# Mutating a minibinder against an archaeal ubiquitin-like protein

The target was a ubiquitin-like domain-containing protein from Archaea, and the sequence used may represent one domain of it. Its site combined aromatic and other nonpolar side chains on β-strands with surrounding loops that offered charged groups and exposed backbone.

Target sequence: MMHMQNQEENNMPTYTVTVADSTGDTQVQMTRPEIVATAAETKAWIFVDDRLVDASTLNDNQLNTADAIRLMPGLVGGQ

Starting minibinder, 86 residues: SLNGLTLAEVVKKVKEGLEGFASKVNIFNDNHLQFVVDGYPVNFVLRKSGTFSLYVASKDEEKADRARDELRKRVKIILERVLAAA

The predicted pose of the binder on its target:
Amino acid sequence: MMHMQNQEENNMPTYTVTVADSTGDTQVQMTRPEIVATAAETKAWIFVDDRLVDASTLNDNQLNTADAIRLMPGLVGGQ
Amino acid sequence: SLNGLTLAEVVKKVKEGLEGFASKVNIFNDNHLQFVVDGYPVNFVLRKSGTFSLYVASKDEEKADRARDELRKRVKIILERVLAAA
């Protein structure tokens, strides 16, 4: 979402991320650090387009060029 | 719509079709299945248009690409049969 600049706000890039949860898919605006933190907290996999990406190597170039950024639930106890 | 079926109805029927070759098939929500094929965890996401996406959770990109492409063909057949029977 483009914002009017207000005093005192930092302008980190945000990305539209689709988060799958028990209620369905929800689109949320997140910065890259928020994506990494949310994935760790929810034990979700990060997919940039159709590729699994490690949180430790995720960078803004990947996110800027992606058609879709998704947090997908990990399997519980499954192989 | 999906030939008159809801997302949830199609997802349930696709789950039944997957149980012939996938394991641990779980309905995560009305448009989303999780399952395992050949040791790869997979998320299937259905759209109202009748199209779908597959997300194979493997860091081995070559294996993930092959698995996803092969699985897409099988899942498409299952989905087409579900919709044709509607």

The binder's strands lay against target W45, F47, M72 and P73, while a binder loop and its second helix met the charged target loop from D50 to D54. All structures and outcomes here came from computational prediction rather than measurement, so real binding may differ.

Mutant 1. V45F put an aromatic ring on the binder's third strand, where valine had only grazed target D25 and M72. Predicted affinity fell far below that of the starting design, the first running best. The binder could no longer be placed reliably, so new contacts could not be read, but the ring may have been too bulky.

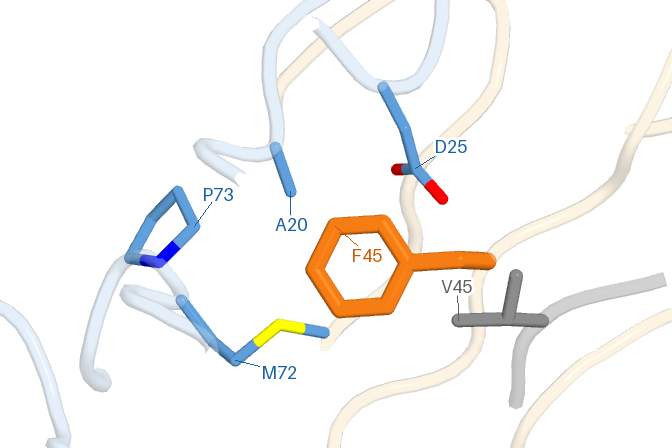
V45F near target A20, D25, M72 and P73, with the old side chain gray, the new one orange and target residues blue. Here and below, any dashes link polar atoms that lie close in one sampled model; some don't hold up in repeat predictions, and the text doesn't count them.

Mutant 2. V45M replaced the same valine, at the fringe of target D25 and M72, with flexible methionine. It scored below the running best, though less severely than V45F. Again the binding arrangement was uncertain. Together, these results suggested limited room, or a preference for valine's strand-favoring β-branched shape.

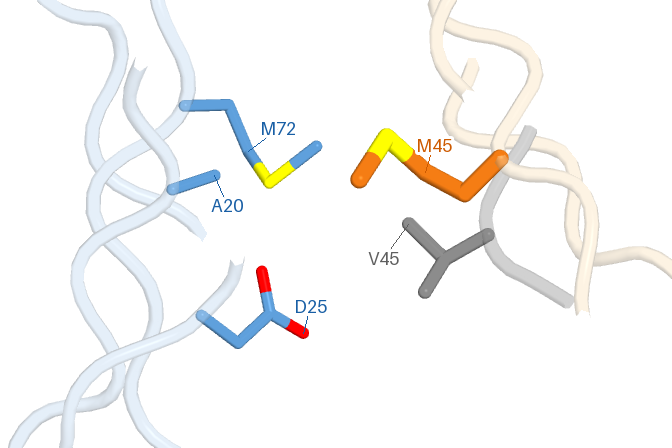
V45M near target A20, D25 and M72.

Mutant 3. Q34H and R68V came together. On the second strand, Q34 had hydrogen-bonded to the target's P73 backbone and touched L75, while R68, on the second helix, had formed a salt bridge with target D50. Predicted affinity dropped sharply, and no dependable complex emerged. Valine could not supply that salt bridge, but neither mutation was tested alone.

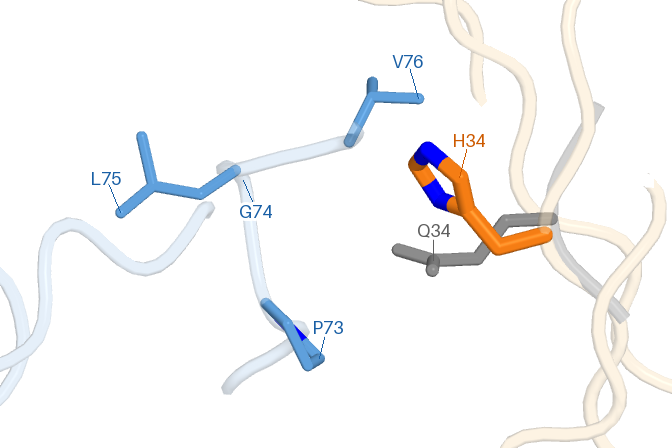
Q34H beside target P73, G74, L75 and V76.

Mutant 4. N43F exchanged a third-strand asparagine resting against target M72 for phenylalanine. Predicted affinity was essentially unchanged, and the mutation was not kept. The ring reached target W45, F47, M72 and P73, while binder H32 lost contact with P73. The added packing may have been offset by that disturbance.

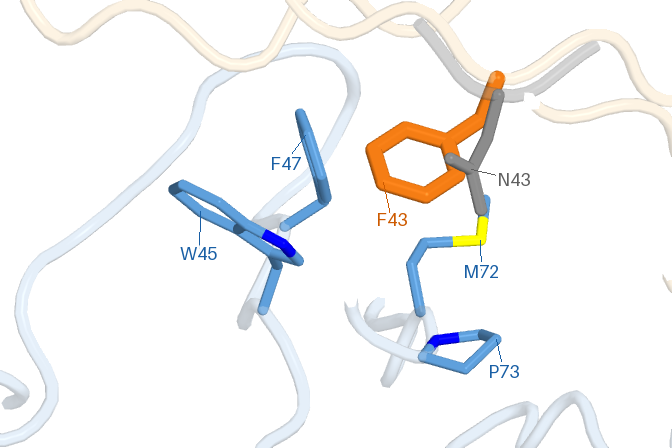
N43F among target W45, F47, M72 and P73.

Mutant 5. Q34I removed the glutamine bonded to the target's P73 backbone, and P41R replaced a third-strand proline lying against target W45 and L75. The modelled interface deteriorated. I34 touched P73 without the hydrogen bond, R41 touched W45, and neither reached L75. Losing that nonpolar packing was a possible cause, though the mutations' effects could not be separated.

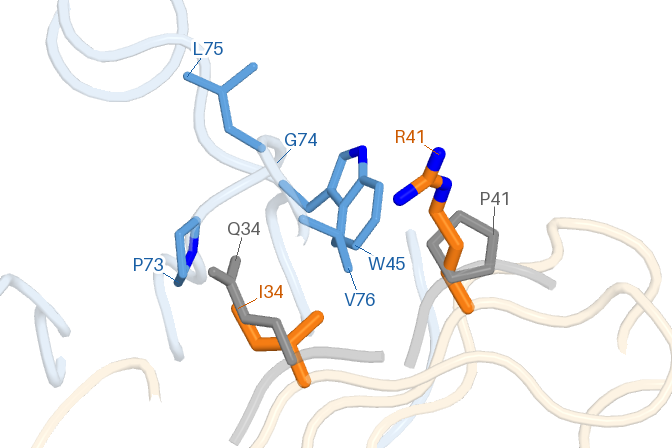
Q34I and P41R with target W45, P73 and L75.

Mutant 6. D30Y altered a loop aspartate with no consistent target contact, and E61H altered a second-helix glutamate salt-bridged to target R51. Predicted affinity rose, and both mutations entered the running best. Y30 lay against target T23 and G24, while H61 stayed against R51 and hydrogen-bonded to the L52 backbone. Either gain, or both, might have outweighed the lost salt bridge.

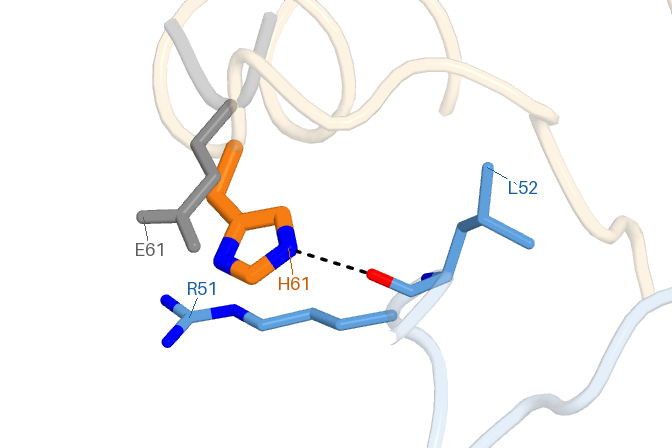
E61H beside target R51 and L52.

Mutant 7. K59L replaced a loop lysine that touched target L52 and formed a salt bridge with D54. This mutant scored above the running best and took its place. Leucine settled against target L52, V53 and D54. Exposed salt bridges often contribute little because water competes for the charges, so nonpolar packing probably served this stretch better.

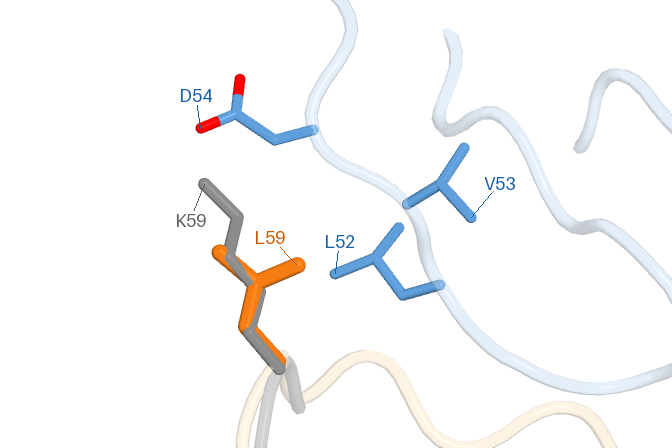
K59L beside target L52, V53 and D54.

Mutant 8. V36I lengthened a second-strand valine that only brushed target L75. Predicted affinity held level, and valine stayed. Isoleucine made fuller contact with L75, apparently too small a gain to matter.

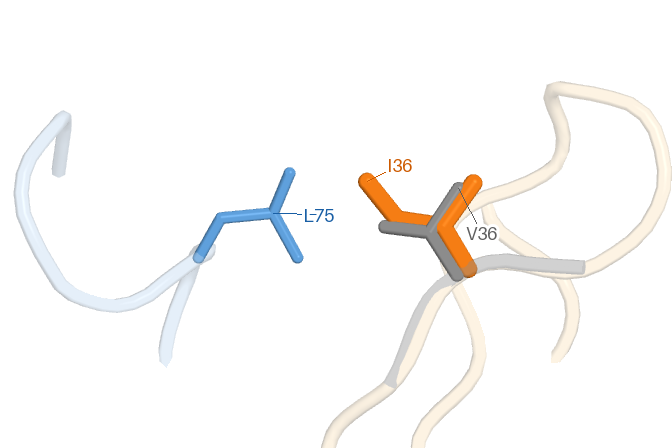
V36I beside target L75.

Mutant 9. N29L changed a first-strand asparagine that hydrogen-bonded to the target's D21 backbone and touched S22. Predicted affinity was lower than for the running best. Leucine contacted target A20, D21 and S22, and binder N43 reached W45, but binder F28 and H32 lost contact with D21 and P73, respectively. The new packing probably could not replace the backbone hydrogen bond.

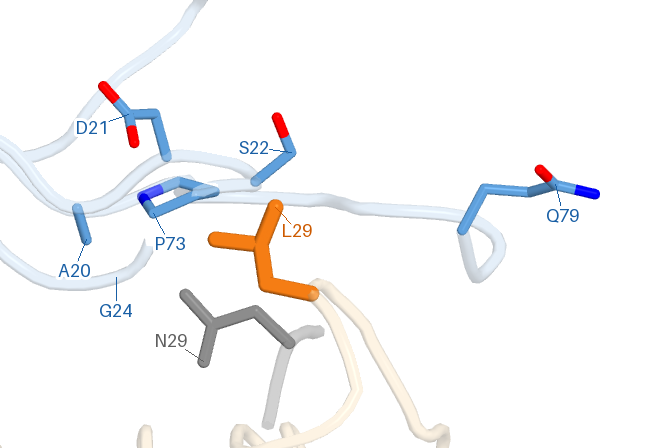
N29L near target A20, D21 and S22.

Mutant 10. Y55M was paired with H61W. On the fourth strand, Y55 had nestled among target F47, D50, R70 and M72 and hydrogen-bonded to R70, while H61 had engaged target R51 and the L52 backbone. The pair was expected to hurt binding. W61 preserved histidine's contacts, but M55 lacked the R70 bond, and binder R47 now sat near the similarly charged R70. Binder Y30 also left G24, and binder N43 lost a bond to the P73 backbone. Poorer pairing around R70 was one plausible cause.

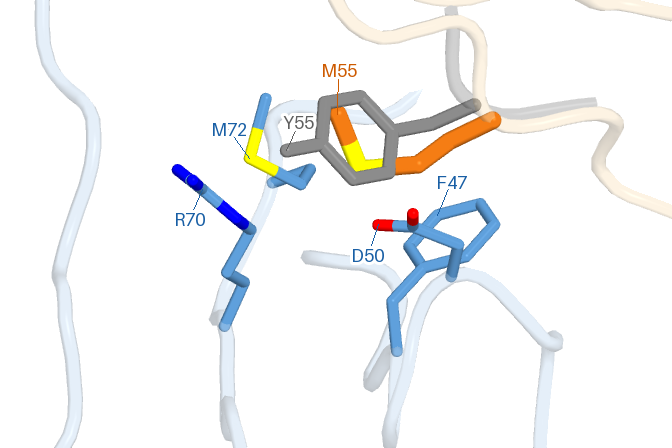
Y55M among target F47, D50, R70 and M72.

Mutant 11. Q34M substituted methionine for the glutamine bonded to the target's P73 backbone. It scored about even with the running best and was not adopted. Methionine lay against target P73 and V76, while binder P41 lost L75. Here, packing seemed able to compensate for a missing hydrogen bond.

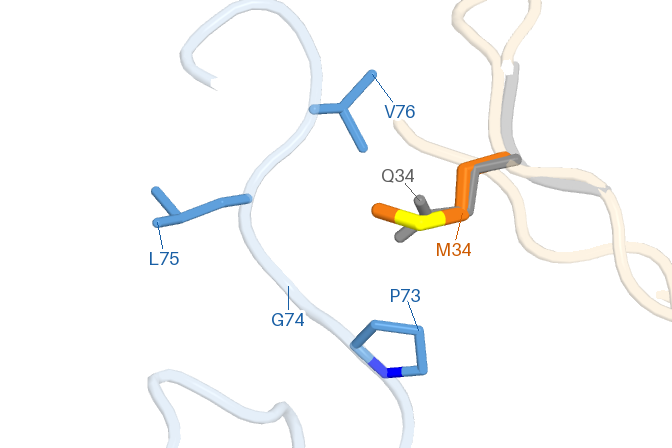
Q34M beside target P73, G74, L75 and V76.

Mutant 12. A57L and L59M changed loop residues, the alanine touching target W45 and the leucine touching L52, V53 and D54. Predicted affinity fell. L57 reached target F47 as well as W45, and M59 kept leucine's partners, but binder P41 lost W45. Crowding around that tryptophan was possible, although a cost from methionine could not be excluded.

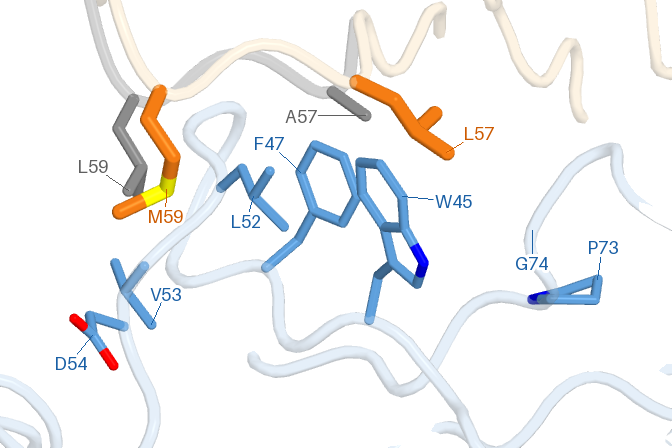
A57L and L59M with target W45, F47, L52, V53 and D54.

Mutant 13. N31K placed lysine in a loop where asparagine had scarcely reached target G24. The modelled interface improved, making this the running best. K31 rested against G24 and formed a salt bridge with target D25, although binder Y30 drew away from G24. The likely benefit was a complementary charge at a previously underused position.

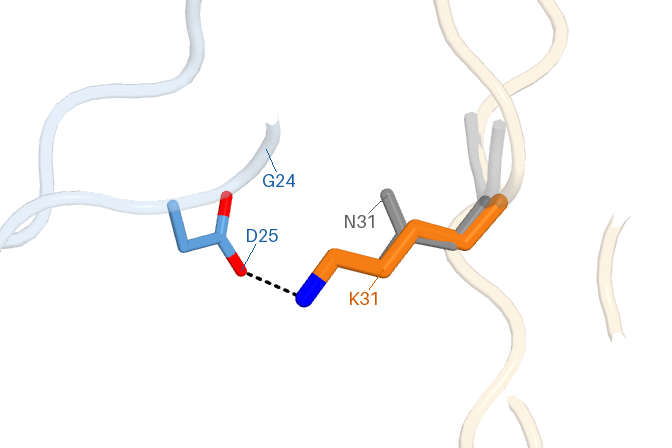
N31K beside target G24 and D25.

Mutant 14. S58V swapped a loop serine at the margin of target L52 for valine. There was no clear change in predicted affinity, so serine remained. Valine also only skimmed L52, which suggested that its nonpolar surface went largely unused.

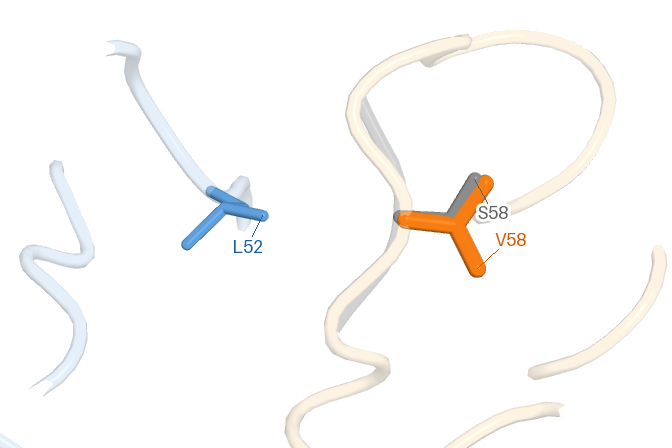
S58V near target L52.

Mutant 15. N29H replaced the asparagine bonded to the target's D21 backbone, and V56L enlarged a fourth-strand valine in faint contact with target F47 and L52. The combination scored below the running best. L56 stayed marginal, while H29 lay along target S22 to G24 and bonded to the G24 backbone instead. Binder H32 gained a bond to D25, but binder F28 lost packing against A20, as did H32 and Q34 against P73. This rearrangement may have loosened the strands' fit.

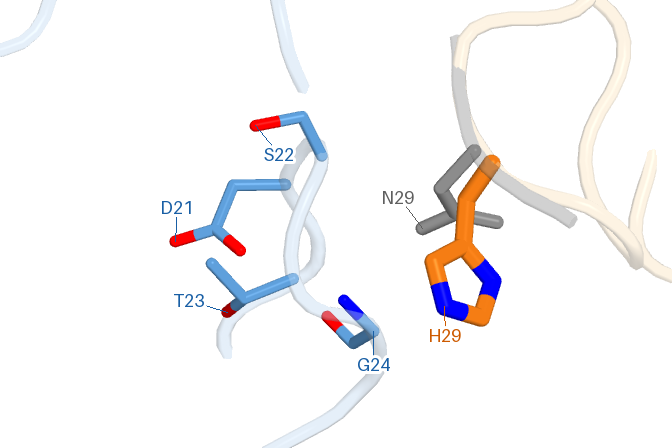
N29H beside target D21, S22, T23 and G24.

Mutant 16. P41M and L59N changed the proline against target W45 and L75 and the leucine against target L52, V53 and D54. Predicted affinity was lower. M41 kept proline's partners and added G74, whereas N59 traded its packing for a hydrogen bond to D54. This fitted a preference for nonpolar contact at binder position 59, though removing proline could also have mattered.

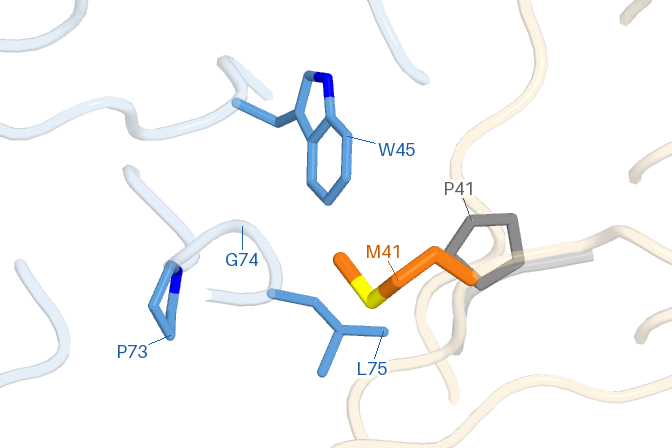
P41M near target W45, P73, G74 and L75.

Mutant 17. V36I was tried again, now with K31 present and the valine still just brushing target L75. It roughly matched the running best and was left out. This time isoleucine also hardly reached L75, consistent with a peripheral position.

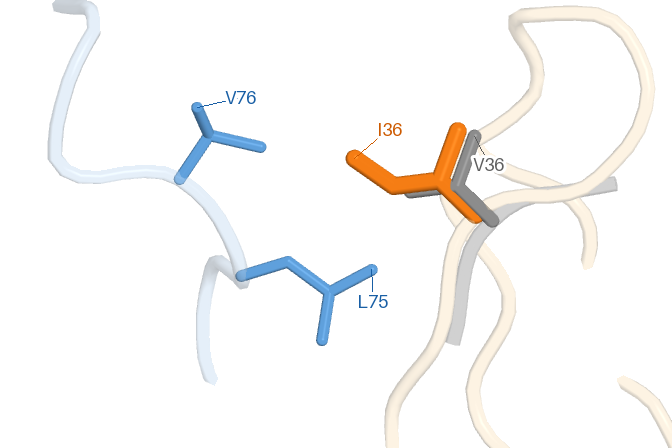
V36I near target L75 and V76.

Mutant 18. Y55E put an acid in place of the tyrosine that contacted target F47, D50, R70 and M72. The modelled interface deteriorated greatly. Glutamate formed a salt bridge with R70 and still touched F47, but it lost M72 and sat close to negatively charged D50. Binder H32 and Q34 also lost packing against P73. Repulsion and reduced packing probably overwhelmed the new charge pair.

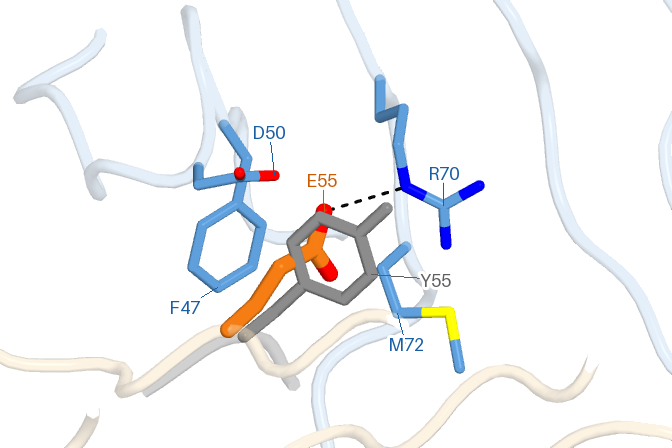
Y55E among target F47, D50, R70 and M72.

Mutant 19. Y30N replaced a tyrosine by then only lightly touching target T23 and G24, and D65W replaced a second-helix aspartate salt-bridged to target R51. Predicted affinity fell steeply. N30 had no lasting target contact, and W65 lay against D50 and R51 without a complementary charge. The lost salt bridge was a plausible cause, but neither mutation was isolated.

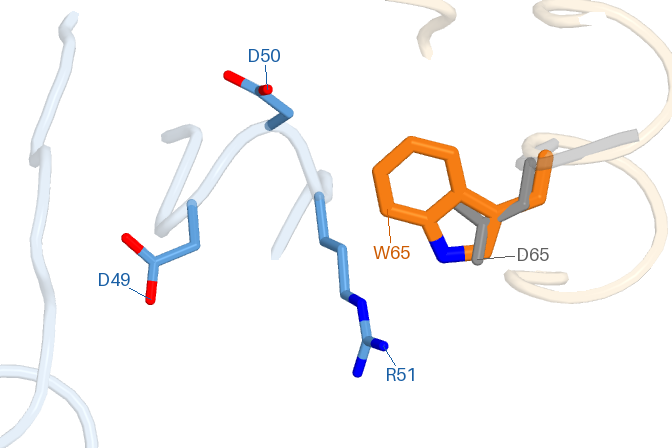
D65W near target D49, D50 and R51.

The overall best was mutant 13, which carried D30Y, N31K, K59L and E61H. Its predicted affinity was far higher than the starting design's, and its interface was modelled with confidence.

Final sequence: SLNGLTLAEVVKKVKEGLEGFASKVNIFNYKHLQFVVDGYPVNFVLRKSGTFSLYVASLDHEKADRARDELRKRVKIILERVLAAA

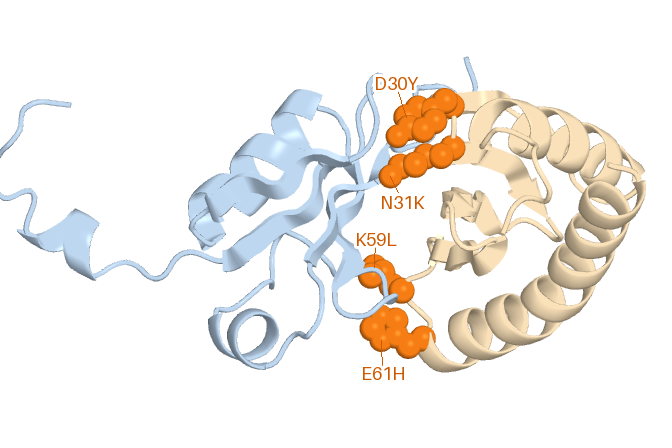
The whole final complex, with the target pale blue, the binder pale orange and side chains that differ from the start as orange spheres.

At the center of this site, the predictions favored binder Y55, whose ring and hydroxyl could serve both nonpolar and polar neighbors among target F47, D50, R70 and M72. Compact binder P41 and A57 covered target W45, while binder F28, H32, Q34 and N43 gathered around M72 and P73. Methionine at binder position 34 and phenylalanine at 43 were tolerated without predicted gain.

Along the target's loops, the predictions favored a binder with asparagine at 29 for the D21 backbone, lysine at 31 for D25, and leucine at 59 for L52 to D54. Binder Y30 and H61 were supported only as a pair, and the case for an acid at 65, opposite target R51, also rested on a double mutant. The predictions disfavored larger side chains at binder position 45, leucine at 29, and glutamate at 55 beside target D50. Extra contact alone was an unreliable guide, as it often came at the expense of an existing hydrogen bond or a neighbor's packing.